# Varying a minibinder against a cupin domain

The target is a cupin domain from Pseudonocardiaceae.

Target sequence: MDAEPITFLGRPLGPSFRSRTVTIRPGGTRPYEEAEWRDALVVVECGAVVVECQAGGRRTFRSGEVLWLTGMGVRALHNEGQESAVLVAVSRRAAEQD

Starting minibinder: SEDEKKEIERVIAEAAERGYTEQAEELKEIFEENEEVFERWARIEKGRGLLRDLPEMIKDAVKDKDEALLRLFIEAIKKIVKQ

A model of the two together, with the target as the first chain:
């Protein structure tokens, strides 16, 4: 009922938004770049991702979970699983003017 | 954070005026039921970013007449407040 998975993958967005799809291969690591994720609502579409923070904390987010990475002090995103981790980041086009 | 609350209320009201009354009611319930979470967000940098941008995302989804996206944003907010 209220538990439908959240997904942006393959969804057309209106003119106010853009999306980016990021895939991390099994066993892969993506160094964190703030500009890549700034002010974006992120959904894990497939697989799982481990978010590693500069302070050393780690948290796993799985398919259907939502992330806001801006301001967290993220160091890297890791895929420690056996399938691709697919994330979609949705942001407002107006936010890019800054 | 009073300015942030007023902006959220304004965005919810605009959604209702544009015909998204069910979505506006859901948003109102989320903010009323999780006031402590939003007060905590106002005190940390990650939370302030969310308080600034989420209302604008809702407003832009309404402007785009994108009901499906608006519903997705509402569900995303529900998940984030529980984190």
């Amino acid at each position: 009922m209220d538990a439908e998975p959240i997904t942006f993958l393959g969804r057309p967005l209106g003119p106010s938004f853009r999306s980016r799809t990021v895939t991390i291969r099994p066993g892969g690591t993506r160094p964190y770049e703030e500009a890549e994720w700034r002010d974006a609502l992120v959904v894990v579409e497939c697989g799982a991702v481990v978010v590693e923070c500069q302070a050393g904390g780690r948290r796993t987010f799985r398919s259907g979970e939502v992330l806001w990475l801006t301001g967290m002090g993220v160091r890297a995103l890791h895929n420690e699983g056996q399938e691709s981790a697919v994330l979609v980041a949705v942001s407002r086009r107006a936010a890019e003017q800054d | 954070s009073e300015d942030e609350k007023k902006e959220i209320e304004r965005v919810i009201a605009e959604a209702a005026e544009r015909g998204y009354t069910e979505q506006a009611e859901e948003l109102k319930e989320i903010f009323e039921e999780n006031e402590e979470v939003f007060e905590r967000w106002a005190r940390i940098e990650k939370g302030r970013g969310l308080l600034r941008d989420l209302p604008e995302m809702i407003k832009d989804a309404v402007k785009d007449k994108d009901e499906a996206l608006l519903r997705l944003f509402i569900e995303a907010i529900k998940k984030i407040v529980k984190q």

All structures and binding outcomes here are computed predictions, not laboratory measurements.

## 1. Positions 60 and 75

The first variant puts glycine in place of binder Asp60 and threonine in place of Glu75. Asp60, on helix 3, lies against target Ser16 and Phe17 and pairs with Arg92; Glu75, on helix 4, touches target Ile6.

Predicted binding is essentially unchanged, so the starting design remains the incumbent. Both new residues merely graze the target, and the contacts do not explain why losing a salt bridge goes unpenalized.

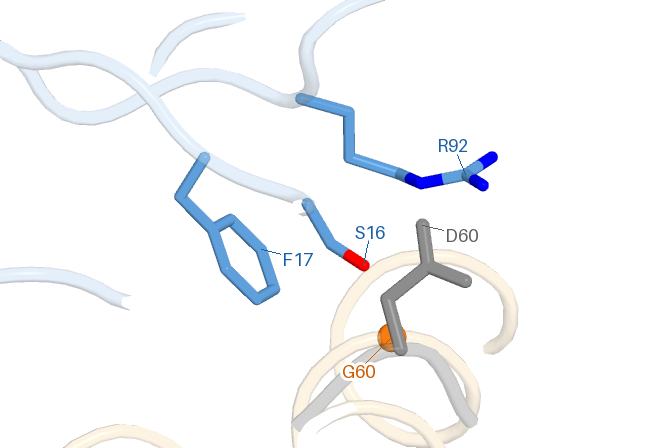
Glycine in place of Asp60 near target Ser16, Phe17 and Arg92, with the old residue gray, the new orange and the target blue. Only one of the repeated predictions is pictured each time, with dashes for its possible hydrogen bonds; some don't hold up in repeat predictions, and the text doesn't count them.

## 2. Position 53

Threonine goes in place of Asp53, which touches target Trp68 and forms a salt bridge with Arg92, while also lying against Asp39.

The variant is predicted to bind more tightly and becomes the incumbent. Thr53 keeps only the Trp68 contact. Relieving repulsion between two carboxylates probably outweighs the lost salt bridge.

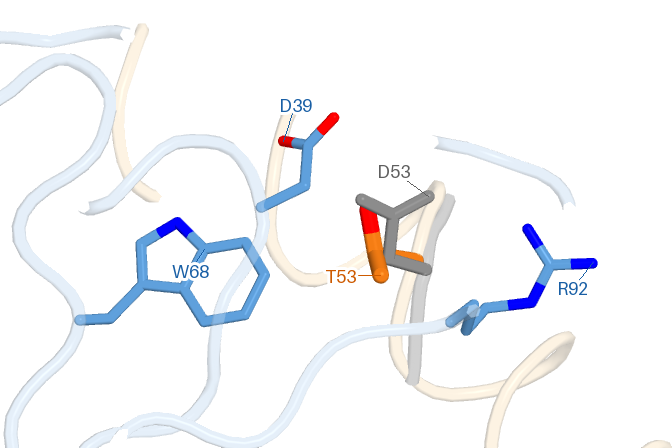
Threonine in place of Asp53, with target Asp39, Trp68 and Arg92.

## 3. Positions 53 and 57

Next come histidine in place of Thr53, beside target Trp68, and tryptophan in place of Met57, which rests on target Phe17, Leu41 and Arg92.

Predicted binding is weaker. His53 adds a hydrogen bond to target Asp39, and Trp57 keeps methionine's partners. The rigid rings may fit less comfortably, though either substitution could be responsible.

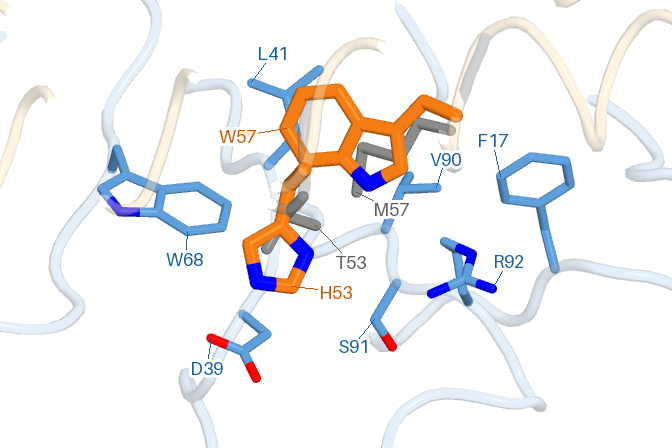
Histidine and tryptophan in place of Thr53 and Met57, around target Phe17, Asp39, Leu41, Trp68 and Arg92.

## 4. Positions 72 and 73

This variant has asparagine in place of Leu72 and methionine in place of Phe73. The leucine touches target Ile6 and Phe8; the phenylalanine spans target Phe8, Phe17, Leu41 and Val90.

The pair is predicted to be neutral and is not kept. Met73 retains only Phe17, while Asn72 holds leucine's contacts and hydrogen-bonds to the backbone of target Thr7. That bond, with another from binder Asp66 to target Gly14, may offset the lost packing.

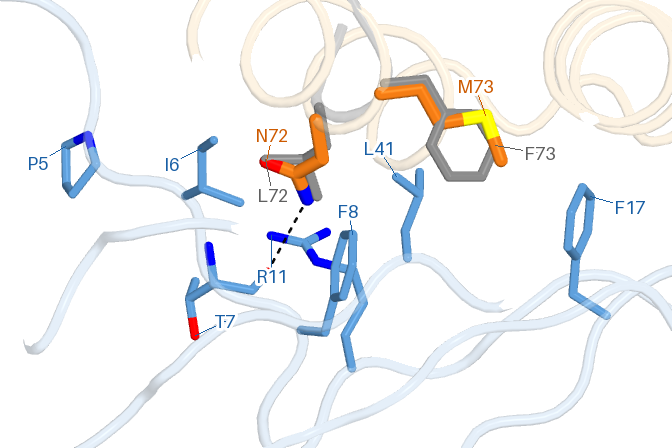
Asparagine and methionine in place of Leu72 and Phe73, near target Ile6, Thr7, Phe8 and Phe17.

## 5. Position 52

Proline goes in place of Arg52, the salt-bridge partner of target Asp39.

The variant is predicted to bind much more weakly. Pro52 makes no lasting contact and the binder shifts, with its Lys46 leaving target Trp68 and Met72. Besides removing the charge pair, proline probably distorts helix 3, since it cannot donate a backbone hydrogen bond.

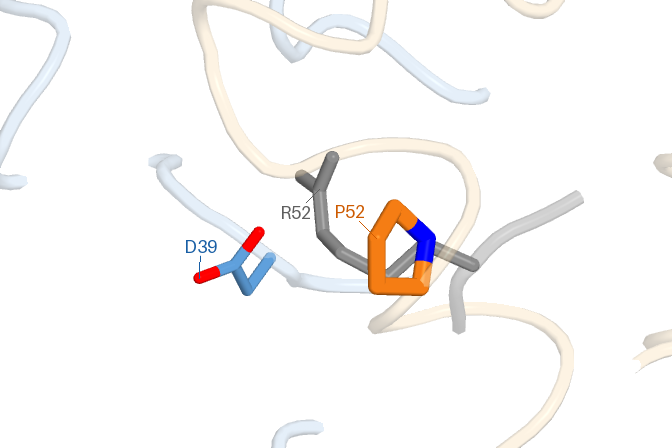
Proline in place of Arg52, with target Asp39.

## 6. Positions 49 and 76

Valine goes in place of both Gly49, which just brushes target Trp68, and Ala76, which sits on target Leu41 and Val66.

Together they are predicted to be deleterious. Val49 settles against Trp68 and Val76 adds target Phe8, but binder Ala61 loses target Phe17. Beta-branched residues suit helices poorly, which may matter at either site.

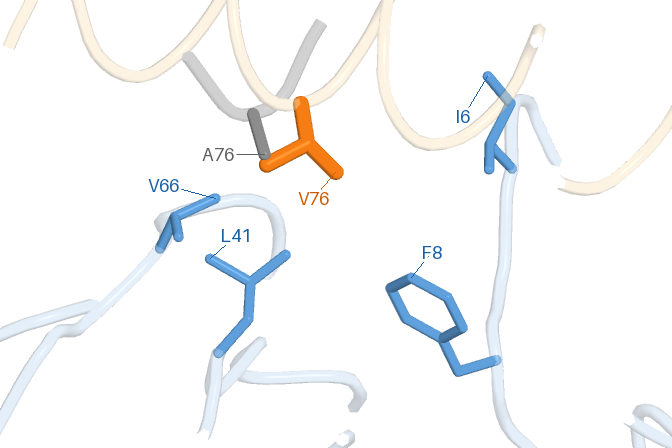
Valine in place of Ala76, among target Ile6, Phe8, Leu41 and Val66.

## 7. Positions 57 and 83

Here we have glutamate in place of Met57 and tyrosine in place of Gln83. Met57 contacts target Phe17, Leu41 and Arg92, and the terminal Gln83 hydrogen-bonds to the backbone of target Val66.

Predicted binding is far weaker. The binder cannot be placed reliably, so new contacts cannot be read. A carboxylate facing a hydrophobic patch is a plausible cause, though the tyrosine may contribute.

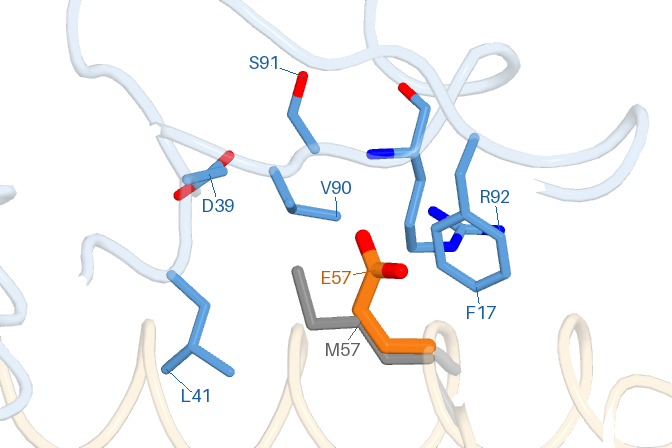
Glutamate in place of Met57, overlaid on the incumbent's pose near target Phe17, Leu41 and Arg92.

## 8. Positions 46 and 76

Valine in place of Lys46 accompanies phenylalanine in place of Ala76. The lysine lies along target Trp68 and Met72, the alanine on target Leu41 and Val66.

Predicted binding is stronger, and both substitutions are carried forward. Val46 meets target Gly71 and Met72, while Phe76 keeps alanine's partners and reaches target Ile6, Phe8, Val42 and Val43. Fuller coverage of these hydrophobic strands and the adjoining loop likely helps, although the two effects are not separated.

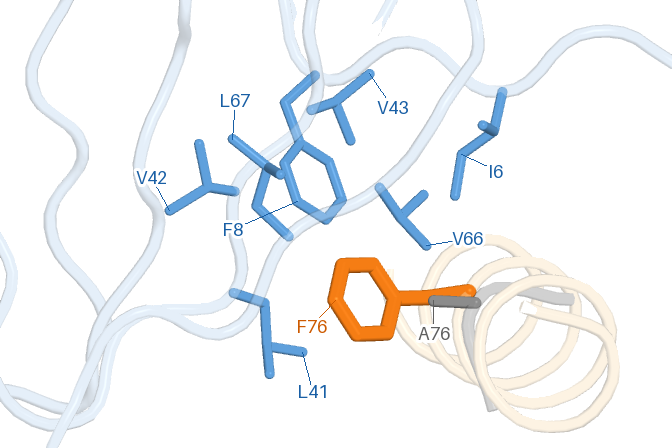
Phenylalanine in place of Ala76, with target Ile6, Phe8, Leu41, Val42, Val43 and Val66.

## 9. Positions 56 and 64

Serine goes in place of Glu56, which pairs with target Arg92, and glutamate in place of Asp64, which lies along the target's Gly14–Ser16 loop and hydrogen-bonds to Ser16.

The combination is predicted to be beneficial and becomes the incumbent. Ser56 still touches Arg92, without the salt bridge. Glu64 preserves the hydrogen bonds and extends to target Phe17, and binder Met57 gains target Val90. The longer acid may suit this loop, but the serine could share the credit.

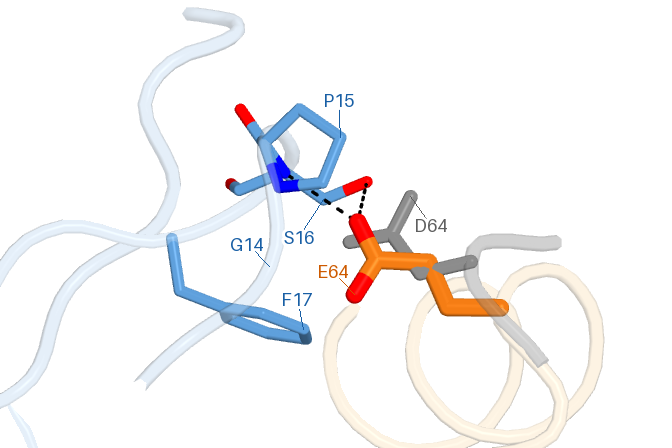
Glutamate in place of Asp64, along target Gly14, Pro15, Ser16 and Phe17.

## 10. Position 49

Arginine goes in place of Gly49, which scarcely reaches target Trp68.

This variant is predicted to bind more weakly. Arg49 pairs with target Asp39 and touches Thr70, but also approaches the target's Arg38. Repulsion there, along with binder Gln83 losing its hydrogen bond to target Val66, may outweigh the new salt bridge.

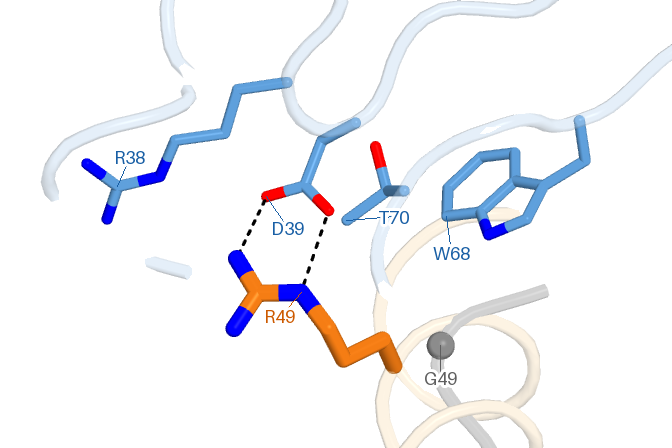
Arginine in place of Gly49, near target Arg38, Asp39, Trp68 and Thr70.

## 11. Positions 49 and 57

Arginine in place of Gly49, beside target Trp68, now comes with leucine in place of Met57, which spans target Phe17, Leu41 and Val90 through Arg92.

The pair is predicted to be strongly deleterious. Arg49 again meets target Arg38 and Asp39, and Leu57 misses Val90 and Ser91. The penalty exceeds that of arginine alone, suggesting that methionine's reach matters.

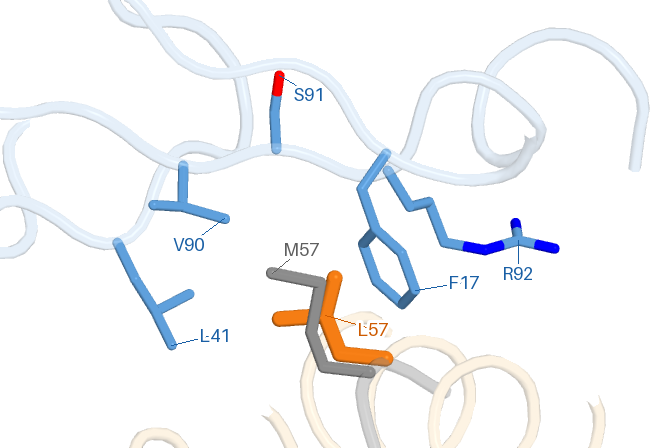
Leucine in place of Met57, with target Phe17, Leu41, Val90, Ser91 and Arg92.

## 12. Positions 76 and 80

Alanine returns in place of Phe76, with leucine in place of Ile80. The ring covers target Ile6, Leu41, Val42 and Val66; the isoleucine touches only Val66.

Weaker binding is predicted. Leu80 keeps Val66, whereas Ala76 gives up Ile6 and Val42. Removing the ring is the likelier cause, though it is not tested alone.

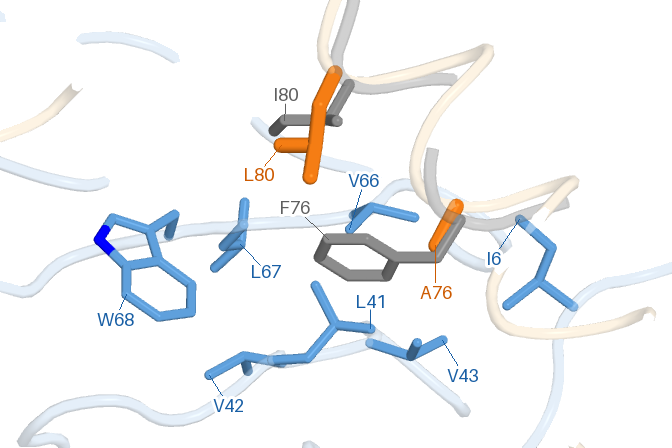
Alanine and leucine in place of Phe76 and Ile80, near target Ile6, Leu41, Val42 and Val66.

## 13. Position 80

Phenylalanine goes in place of Ile80, against target Val66.

The substitution is predicted to be deleterious. Phe80 finds no new partner, although binder Phe76 gains target Phe8 and Val43. The contacts offer no clear explanation.

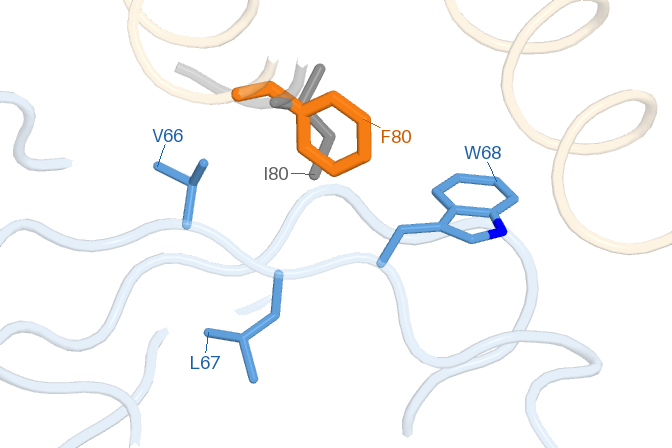
Phenylalanine in place of Ile80, beside target Val66, Leu67 and Trp68.

## 14. Position 60

Glycine in place of Asp60 now appears alone. The aspartate still rests on target Ser16 and Phe17 and pairs with Arg92.

Predicted binding is much weaker. Gly60 hardly meets these residues, although binder Ser56 picks up hydrogen bonds to Arg92. Lost contacts and a more flexible helix may be responsible, but the cost evidently depends on context: the first variant tolerated this glycine alongside Thr75 in the starting background.

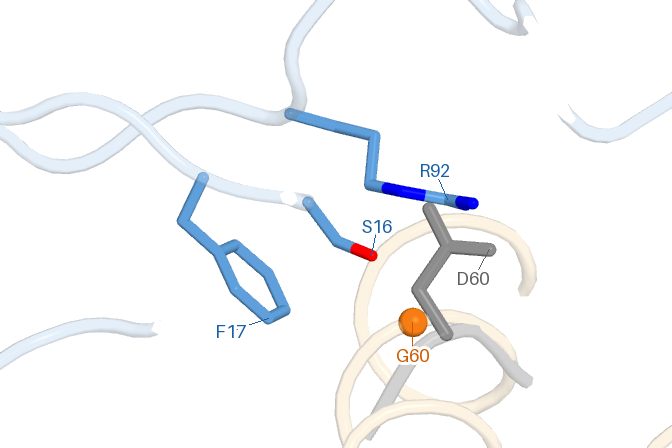
Glycine in place of Asp60, with target Ser16, Phe17 and Arg92.

## 15. Positions 53 and 64

Phenylalanine goes in place of Thr53, next to target Trp68, and aspartate in place of Glu64, which follows the target from Gly14 to Phe17.

The variant is predicted to bind far more weakly. Phe53 adds target Asp39, Leu41 and Arg92, while binder Met57 loses target Val90 and Arg92. Asp64 keeps its hydrogen bonds but falls short of Phe17. Crowding of the methionine and the shorter acid could both contribute.

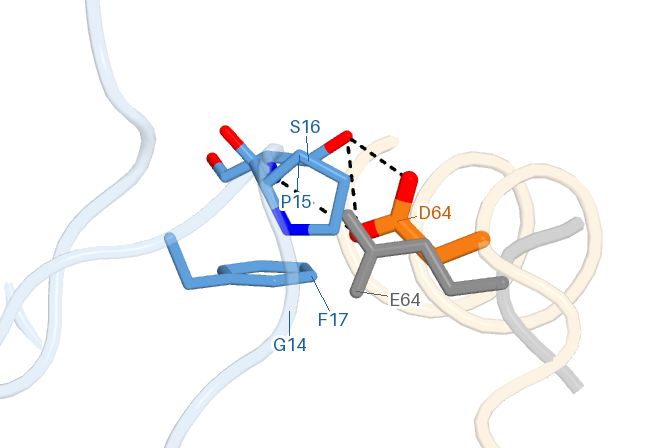
Aspartate in place of Glu64, along target Gly14 through Phe17.

## 16. Position 60

Glutamate goes in place of Asp60, the neighbor of target Ser16, Phe17 and Arg92.

The substitution is predicted to be neutral, and the incumbent stays. Glu60 retains the salt bridge and adds a hydrogen bond to Ser16, so either acid appears to serve.

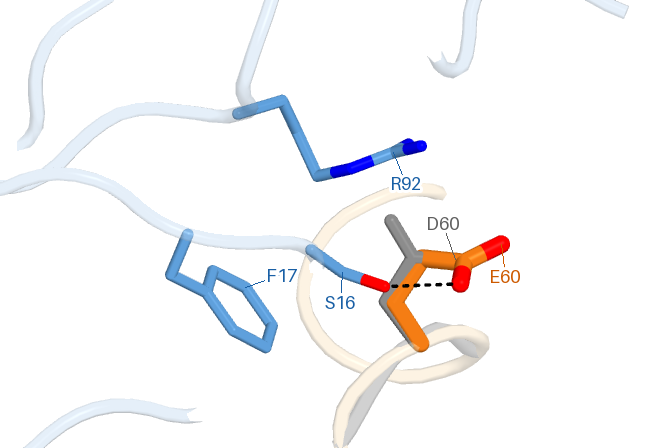
Glutamate in place of Asp60, with target Ser16, Phe17 and Arg92.

## The resulting design and what this target wants

The best design is variant 9, which differs from the start by Val46, Thr53, Ser56, Glu64 and Phe76. Its interface is confidently modelled, and it is predicted to bind much more tightly than the starting minibinder.

Final sequence: SEDEKKEIERVIAEAAERGYTEQAEELKEIFEENEEVFERWARIEVGRGLLRTLPSMIKDAVKEKDEALLRLFIEFIKKIVKQ

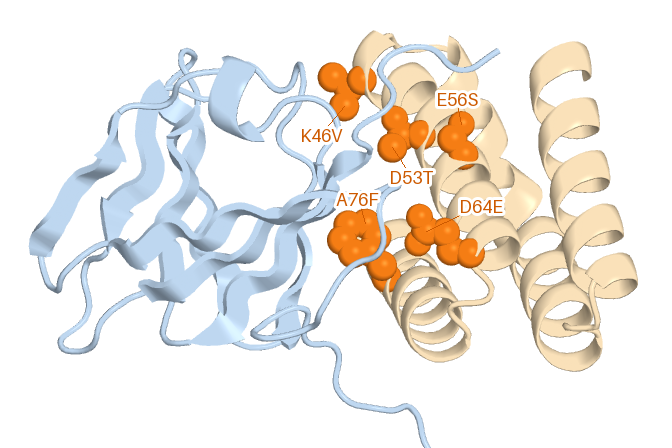
The final complex, with the target pale blue, the binder pale orange and the substituted side chains as orange spheres.

The predictions favor a hydrophobic face on binder helices 3 and 4, laid over target Phe8, Phe17, Leu41 and Val66. At its center are a long, flexible methionine at 57 and an aromatic ring at 76, supported by Leu69, Phe73 and Ile80, with some latitude at 72 and 73.

Around that face, they favor an acid at binder position 60 for target Arg92, glutamate at 64 for the target's Ser16 loop, and a small, uncharged residue at 53 beside target Asp39 and Trp68. The preferences at 57, 64 and 76 rest on paired substitutions, as does any benefit from Val46 or Ser56.

They disfavor the binder placing aspartate at 53 or arginine at 49, where each meets a like charge despite forming a salt bridge. They also count against proline at 52, phenylalanine at 80 and, in the final background, glycine at 60.